# Shaping a Minibinder for an Acidovorax DUF6968 Protein

The target is a DUF6968 domain-containing protein from an unclassified Acidovorax.

Target sequence: MATSSFIAYRSIYAVSQDGGSRMVCLSIGAPYQMSQDEWACAVGLSGLHENLHDIHAADSWQALQLAAQFIRKLLGYFVEEGGKLYWPSPDVEIALQELFPYTTGPRNGP

Starting minibinder sequence: NKKAVSEEANDFELDLSLFLSQAKKFSPSPRKLAEAFAKNAKEIKKNPKLMKRARKIIKAFFLSKASQ

Structure prediction before any mutation:
């Protein structure tokens, strides 16, 4: 697998509204400097979106954070359109907060 | 409800940050649109219909640039 260059990697299953099922690999690369005031961070969502453009920001901290948030946004759109996400043990559906816990805490209903 | 509206507004701020970041690498038209949304963010957030419309435009941009 070509995941050795990533600093973070995770596999999940995605089921589209029409029933199509596939493995989706989330990945984030190490931020790298493009120029004096420009950093980039590779992102991957192989299986759902191929060949994503790197995320650019003014520094490495922002590039990394925006990369993770971009993956969250794309997965959010998939769920919004009726898709569902599962752990590799497909009995349990994933809520996005489980993949991105630092963005929002779990909500407990009354 | 107030909580749902507040959460949508906070998520819109994230949309704006991502839109500004990604639009920089494209022609002036997407960049100017991102800057206009950011400049008018307060007014957009006050109007739920306008905010939803802006978020759909941002979503379309992200999906059109998700892959080559």

All structures and outcomes described here are computed predictions, plausible but untested by experiment.

## The start of helix 1

The first candidate puts lysine in place of the binder's Glu7, which has no lasting contact with the target. Predicted affinity worsens, and the model cannot place the binder reliably. No direct contact explains the cost of this charge reversal, and the starting design stays.

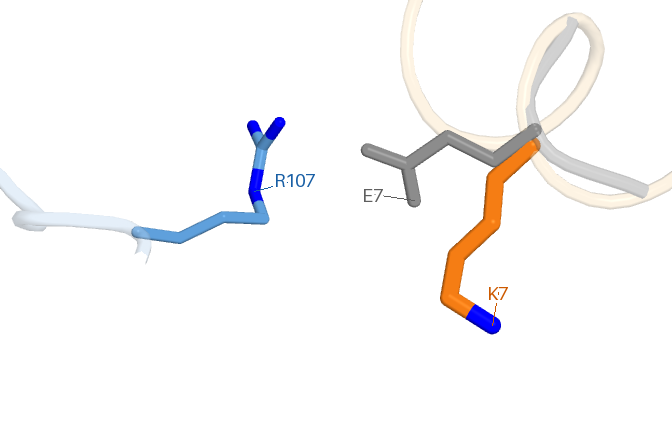
Lysine (new, orange) in place of Glu7 (old, gray), overlaid on the earlier pose, with target Arg107 in blue. In every panel, a dashed line is a polar contact in that particular model; some don't hold up in repeat predictions, and the text doesn't count them.

## Helix 3 and the aromatic patch

Next comes tyrosine in place of Phe62, a helix 3 residue that rests against the target's Phe70 and Tyr77. For this variant, we expect weaker binding than for the best design so far. No dependable arrangement emerges, perhaps because the added hydroxyl is costly to bury among nonpolar rings.

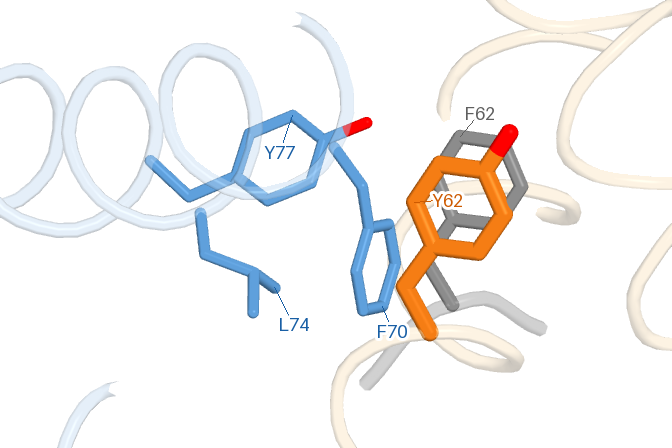
Tyrosine in place of Phe62, with target Phe70, Leu74 and Tyr77.

Another candidate offers the same two rings isoleucine in place of Phe62. According to the model, this probably lowers affinity, and the binder's position becomes uncertain. Hydrophobicity alone seems insufficient: isoleucine branches next to the backbone, which may limit its reach.

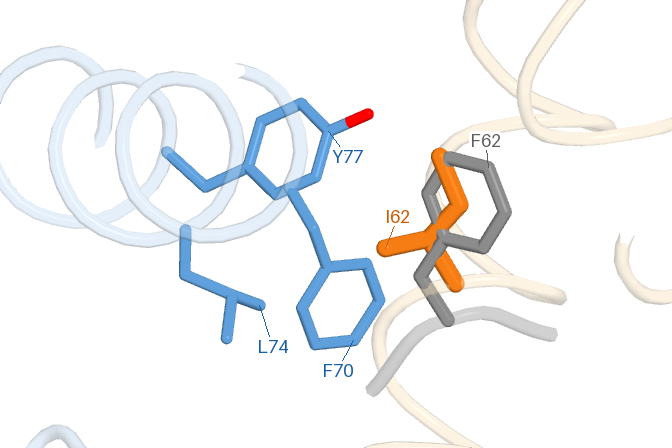
Isoleucine in place of Phe62, with target Phe70, Leu74 and Tyr77.

Leucine in place of Phe62 moves that branch one carbon outward. With this mutation, computed affinity stays where it was. Leucine keeps the contacts with target Phe70 and Tyr77, suggesting that shape matters more here than aromaticity. The best design so far retains phenylalanine.

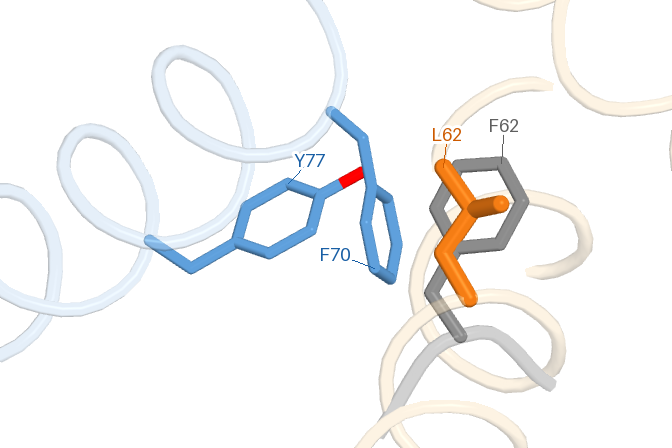
Leucine in place of Phe62, with target Phe70 and Tyr77.

## The salt bridges and their neighbors

Asparagine in place of Asp11 neutralizes a helix 1 residue that forms a salt bridge with target Lys73. As a result, predicted affinity is lost, and the complex is poorly defined. Since the two side chains are nearly the same size, the missing charge is the likely cause.

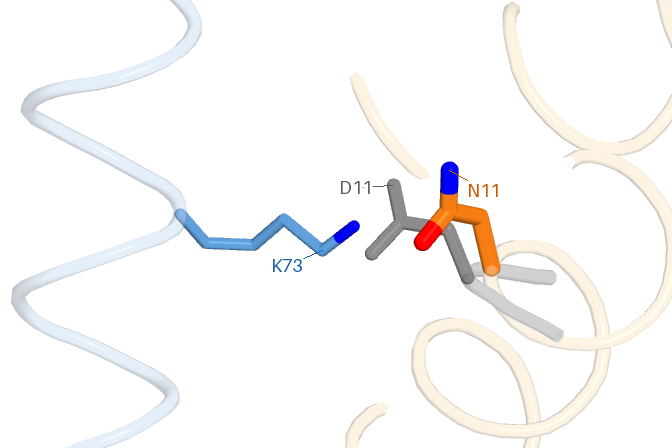
Asparagine in place of Asp11, with target Lys73.

On helix 3, the binder's Lys59 lies along target Tyr77 and pairs with target Glu80 and Glu81. If arginine is engineered in place of Lys59, the target is expected to find the binder a looser partner. The model settles on no clear docking. The charge is preserved, so the broader guanidinium group may be harder to accommodate.

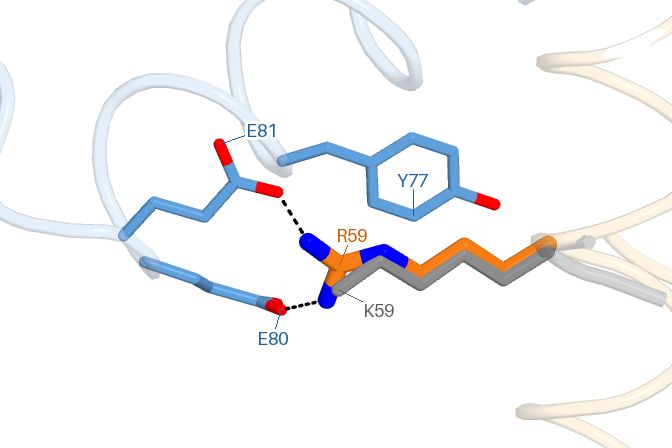
Arginine in place of Lys59, with target Tyr77, Glu80 and Glu81.

The next candidate has glutamine in place of Lys25, a helix 1 residue that bridges to target Glu38 and leans on target His56. Modelled affinity is maintained. Glutamine stays against that histidine and hydrogen-bonds both to it and to the backbone of target Asp54, plausibly offsetting the lost salt bridge. The mutation is not carried forward.

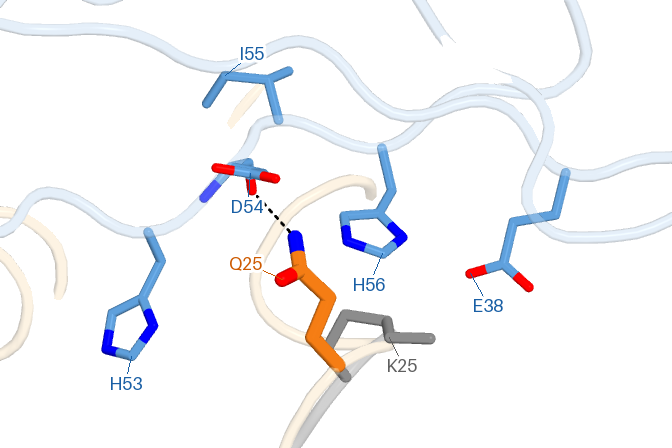
Glutamine in place of Lys25, with target Glu38, Asp54 and His56.

Alanine in place of Leu14 shortens a helix 1 side chain that touches target Gln69 and Lys73. We expect this variant to bind more weakly than the best design so far. Its placement is unreliable, possibly because a methyl group cannot cover the hydrocarbon stems of those residues.

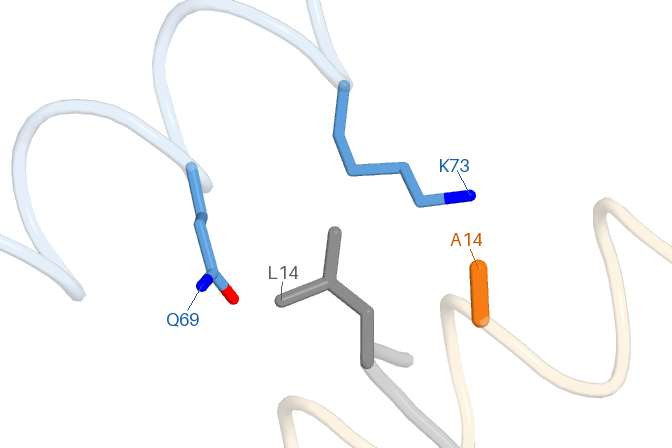
Alanine in place of Leu14, with target Gln69 and Lys73.

## The target's histidine-bearing loop and strand

Near the end of helix 3, histidine goes in place of Ser67, which has no regular partner on the target. The model suggests that this probably leaves affinity unaltered. The ring only grazes target His49, Glu50, Asn51 and His53, apparently too lightly to matter. The starting sequence remains the best design so far.

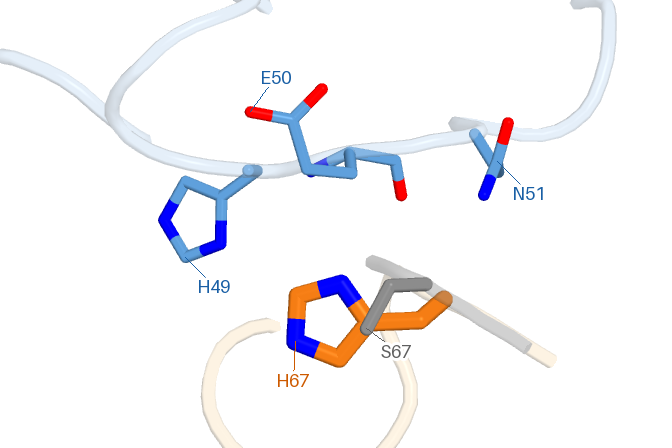
Histidine in place of Ser67, with target His49, Glu50 and Asn51.

Three helix 1 mutations now come together: isoleucine in place of Gln22, arginine in place of Lys24 and tyrosine in place of Lys25. Beforehand, Gln22 touches target Ile55 and Phe70, Lys24 has no stable contact, and Lys25 engages target Glu38 and His56. With these mutations, predicted affinity rises, and all three are carried forward.

Ile22 keeps the glutamine's partners, Arg24 remains free, and Tyr25 lies against target Glu38, His56 and Ala57. Elsewhere, binder Ser21 reaches target Leu66 and binder Phe62 reaches target Lys73, while the binder's Asp11 and Leu14 lose their contacts. More nonpolar packing may explain the gain, but no single mutation can be credited.

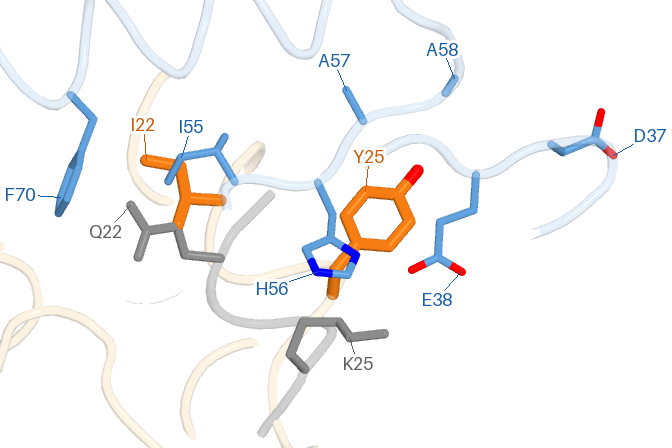
Tyrosine in place of Lys25 and isoleucine in place of Gln22, with target Glu38, Ile55, His56, Ala57 and Phe70.

The following candidate puts glutamate in place of that new Tyr25 and histidine in place of the binder's Ala66, currently unengaged on helix 3. As a result, computed affinity is lost, and neither mutation is kept. Glu25 still touches target His56 but sits near the negative charge of target Glu38. Binder His66 hydrogen-bonds to target His49 and meets target Leu52, and the binder's Asp11 and Leu14 regain their contacts. Repulsion and the missing ring may outweigh these additions, though the two mutations' effects cannot be separated.

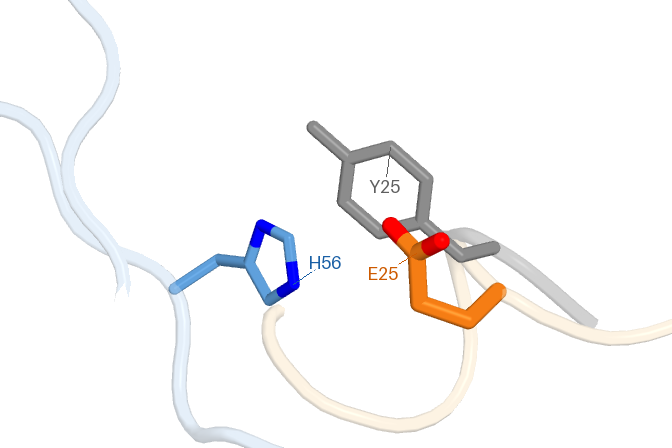
Glutamate in place of Tyr25, with target His56 and the old binder overlaid on the new pose.

Valine in place of Ser21 is paired with tyrosine in place of Lys59. The serine, on helix 1, touches target Leu66, and the lysine meets target Tyr77 and Glu81. If both are introduced, the target is predicted to find the binder a far looser partner. No trustworthy complex remains to inspect. Losing the lysine's salt bridge could be responsible, as could crowding by the branched valine.

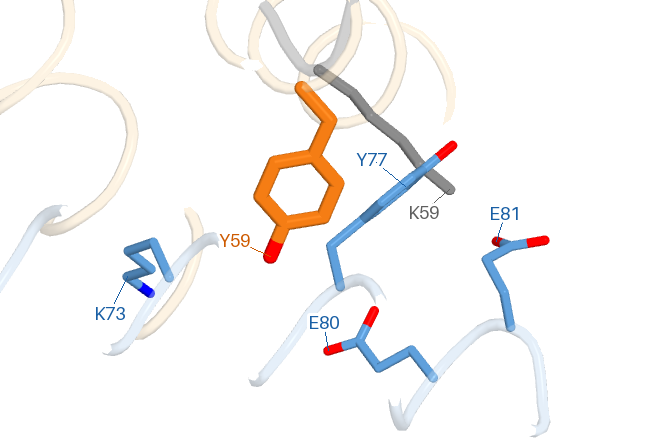
Tyrosine in place of Lys59, with target Lys73, Tyr77, Glu80 and Glu81.

Helix 3 next receives glutamine in place of Arg53, which has no persistent contact, and tyrosine in place of Lys65, whose backbone hydrogen-bonds to that of target His53. Predicted affinity improves, and both join the best design so far.

Tyr65 fits against target His53 and Phe70 and hydrogen-bonds to the backbone of target Asp54, while binder Leu18 gains contact with target Leu66 and Phe70. A ring with a polar tip suits this mixed surface. Binder Gln53 remains unengaged, but its contribution cannot be excluded.

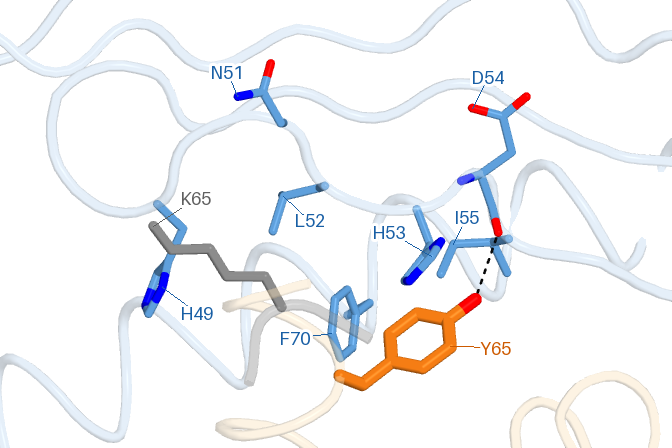
Tyrosine in place of Lys65, with target His53, Asp54 and Phe70.

## The aromatic patch and its flanks

Leucine in place of Phe62 returns in this altered background, where the phenylalanine touches target Phe70, Lys73 and Tyr77. With leucine, modelled affinity rises, and the mutation is kept.

Leu62 holds both target rings. Binder Asp11 recovers its bridge to target Lys73, binder Leu14 returns to target Gln69, and binder Ser21 trades target Leu66 for a hydrogen bond to the backbone of target His56. Binder Ile22 leaves target Phe70. The smaller side chain may let helix 1 settle differently, illustrating how a once neutral mutation can depend on its surroundings.

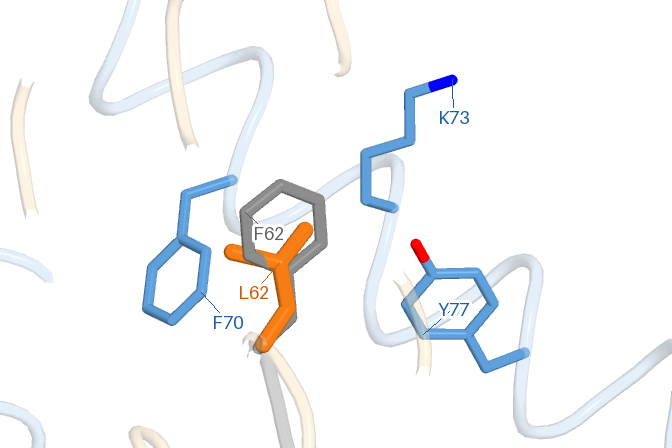
Leucine in place of Phe62, with target Phe70, Lys73 and Tyr77.

One candidate combines isoleucine in place of Ser17, arginine in place of Tyr25 and tryptophan in place of Lys59. The serine, on helix 1, brushes target Leu66; the tyrosine covers target Glu38, His56 and Ala57; and the lysine engages target Tyr77, Glu80 and Glu81. As a result of these mutations, a large amount of predicted affinity is lost.

Ile17 presses against target Leu66, and Arg25 bridges to target Glu38 and hydrogen-bonds to target His56. Trp59 touches target Tyr77 and Glu80 but cannot form salt bridges, and binder Asp11 and Leu14 release target Lys73 and Gln69. The forfeited charge pairs are a plausible, unproven cause.

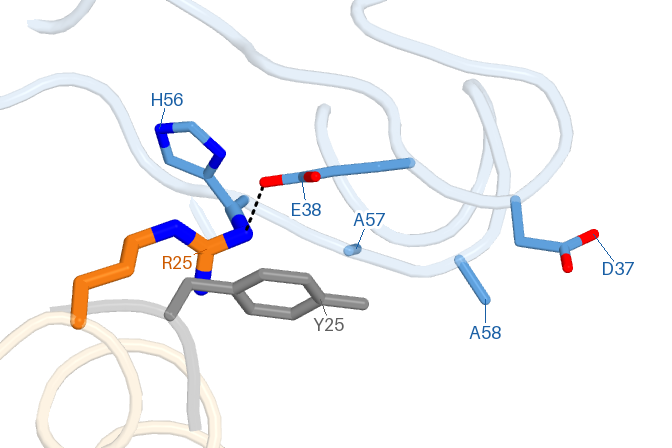
Arginine in place of Tyr25, with target Glu38, His56 and Ala57.

Another combination has glutamine in place of Ile22, arginine in place of Lys59 and alanine in place of Phe61 on helix 3. Of the old residues, only the lysine consistently touches the target. If these are engineered in, we expect a looser partner for the target.

Arg59 keeps the lysine's contacts, Gln22 meets target Ile55, and binder Arg24 reaches target Glu38 and His56. However, binder Tyr25 leaves target Glu38, and binder Asp11 loses its bridge to target Lys73. These mixed changes do not clearly explain the decline, and the candidate is set aside.

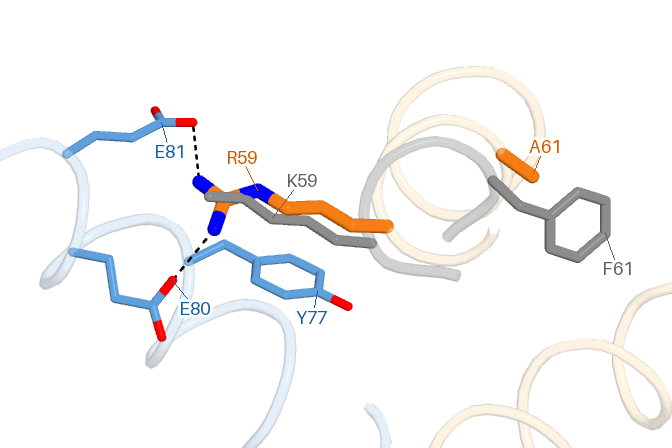
Arginine in place of Lys59 and alanine in place of Phe61, with target Tyr77, Glu80 and Glu81.

## Helix 1 and the periphery

Glutamate in place of Asp11 lengthens a side chain that now pairs with both Arg72 and Lys73 of the target. Computed affinity improves, and the mutation is carried forward. Glu11 keeps both salt bridges and adds a backbone-mediated hydrogen bond with target Lys73. The extra methylene probably lets the same charge reach its partners more comfortably.

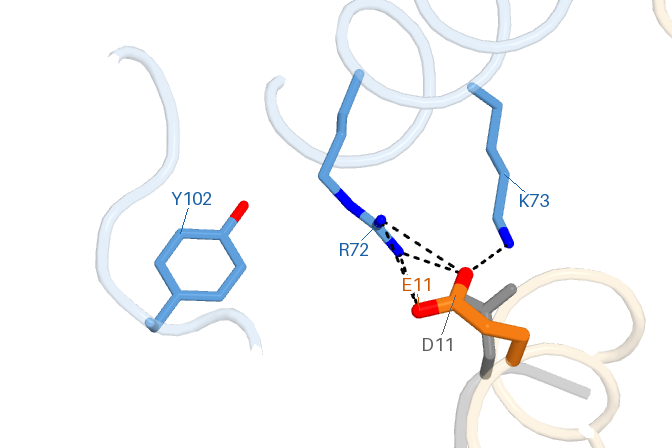
Glutamate in place of Asp11, with target Arg72, Lys73 and Tyr102.

Methionine in place of Ser17 enlarges a residue that only skims target Leu66. For this variant, expected binding is weaker than for the best design so far. Met17 rests on that leucine and binder Ile22 reaches target Ile55, but binder Asp15 and Phe26 lose their packing against target Lys73 and His53, respectively. The added bulk may displace helix 1, and serine stays.

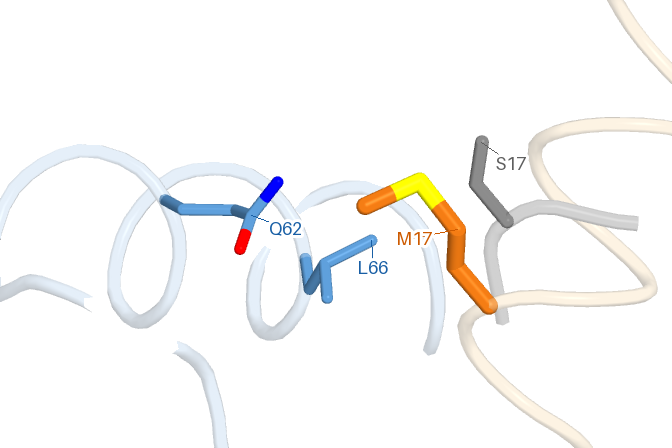
Methionine in place of Ser17, with target Gln62 and Leu66.

On helix 2, lysine in place of Glu35 reverses a charge that has no sustained target contact. By the model's estimate, this probably does not alter affinity. The lysine is equally uninvolved, consistent with a position outside the interface, and it is not adopted.

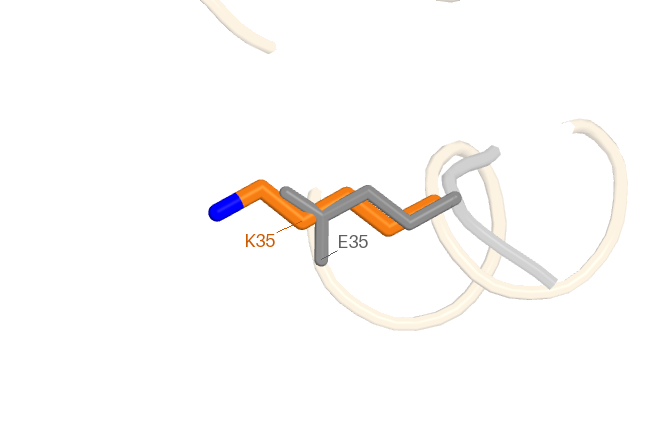
Lysine in place of Glu35, with no target residue near enough to draw.

## The assembled interface

The best design overall carries Glu11, Ile22, Arg24, Tyr25, Gln53, Leu62 and Tyr65, and is predicted to bind far better than the start.

Final sequence: NKKAVSEEANEFELDLSLFLSIARYFSPSPRKLAEAFAKNAKEIKKNPKLMKQARKIIKAFLLSYASQ

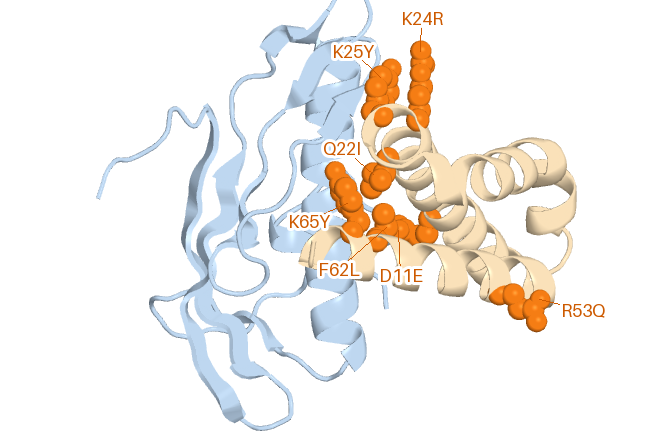
The final complex, with the target pale blue, the binder pale orange and the mutated side chains as orange spheres.

The predictions favor a nonpolar center, with binder Leu14, Leu18, Leu62 and Leu63 covering the target's helical surface from Leu66 to Tyr77. At position 62, leucine matches or surpasses phenylalanine, depending on the background. Complementary charges flank this center: binder Glu11 pairs with target Arg72 and Lys73, binder Asp15 with the same lysine, and binder Lys59 with target Glu80 and Glu81. Along the target's His53 to Ala57 stretch, the favored design uses a hydrogen-bonding serine at 21 and tyrosines at 25 and 65, although none of these is tested alone.

The predictions disfavor neutralizing binder position 11, trimming 14 to alanine, enlarging 17, and placing tyrosine or isoleucine at 62. An acid at 25 is also suspect, and every candidate that replaces Lys59 fares worse, even with arginine. Added contacts are no guarantee of tighter predicted binding, so each must be weighed against what shifts elsewhere along the two contacting helices.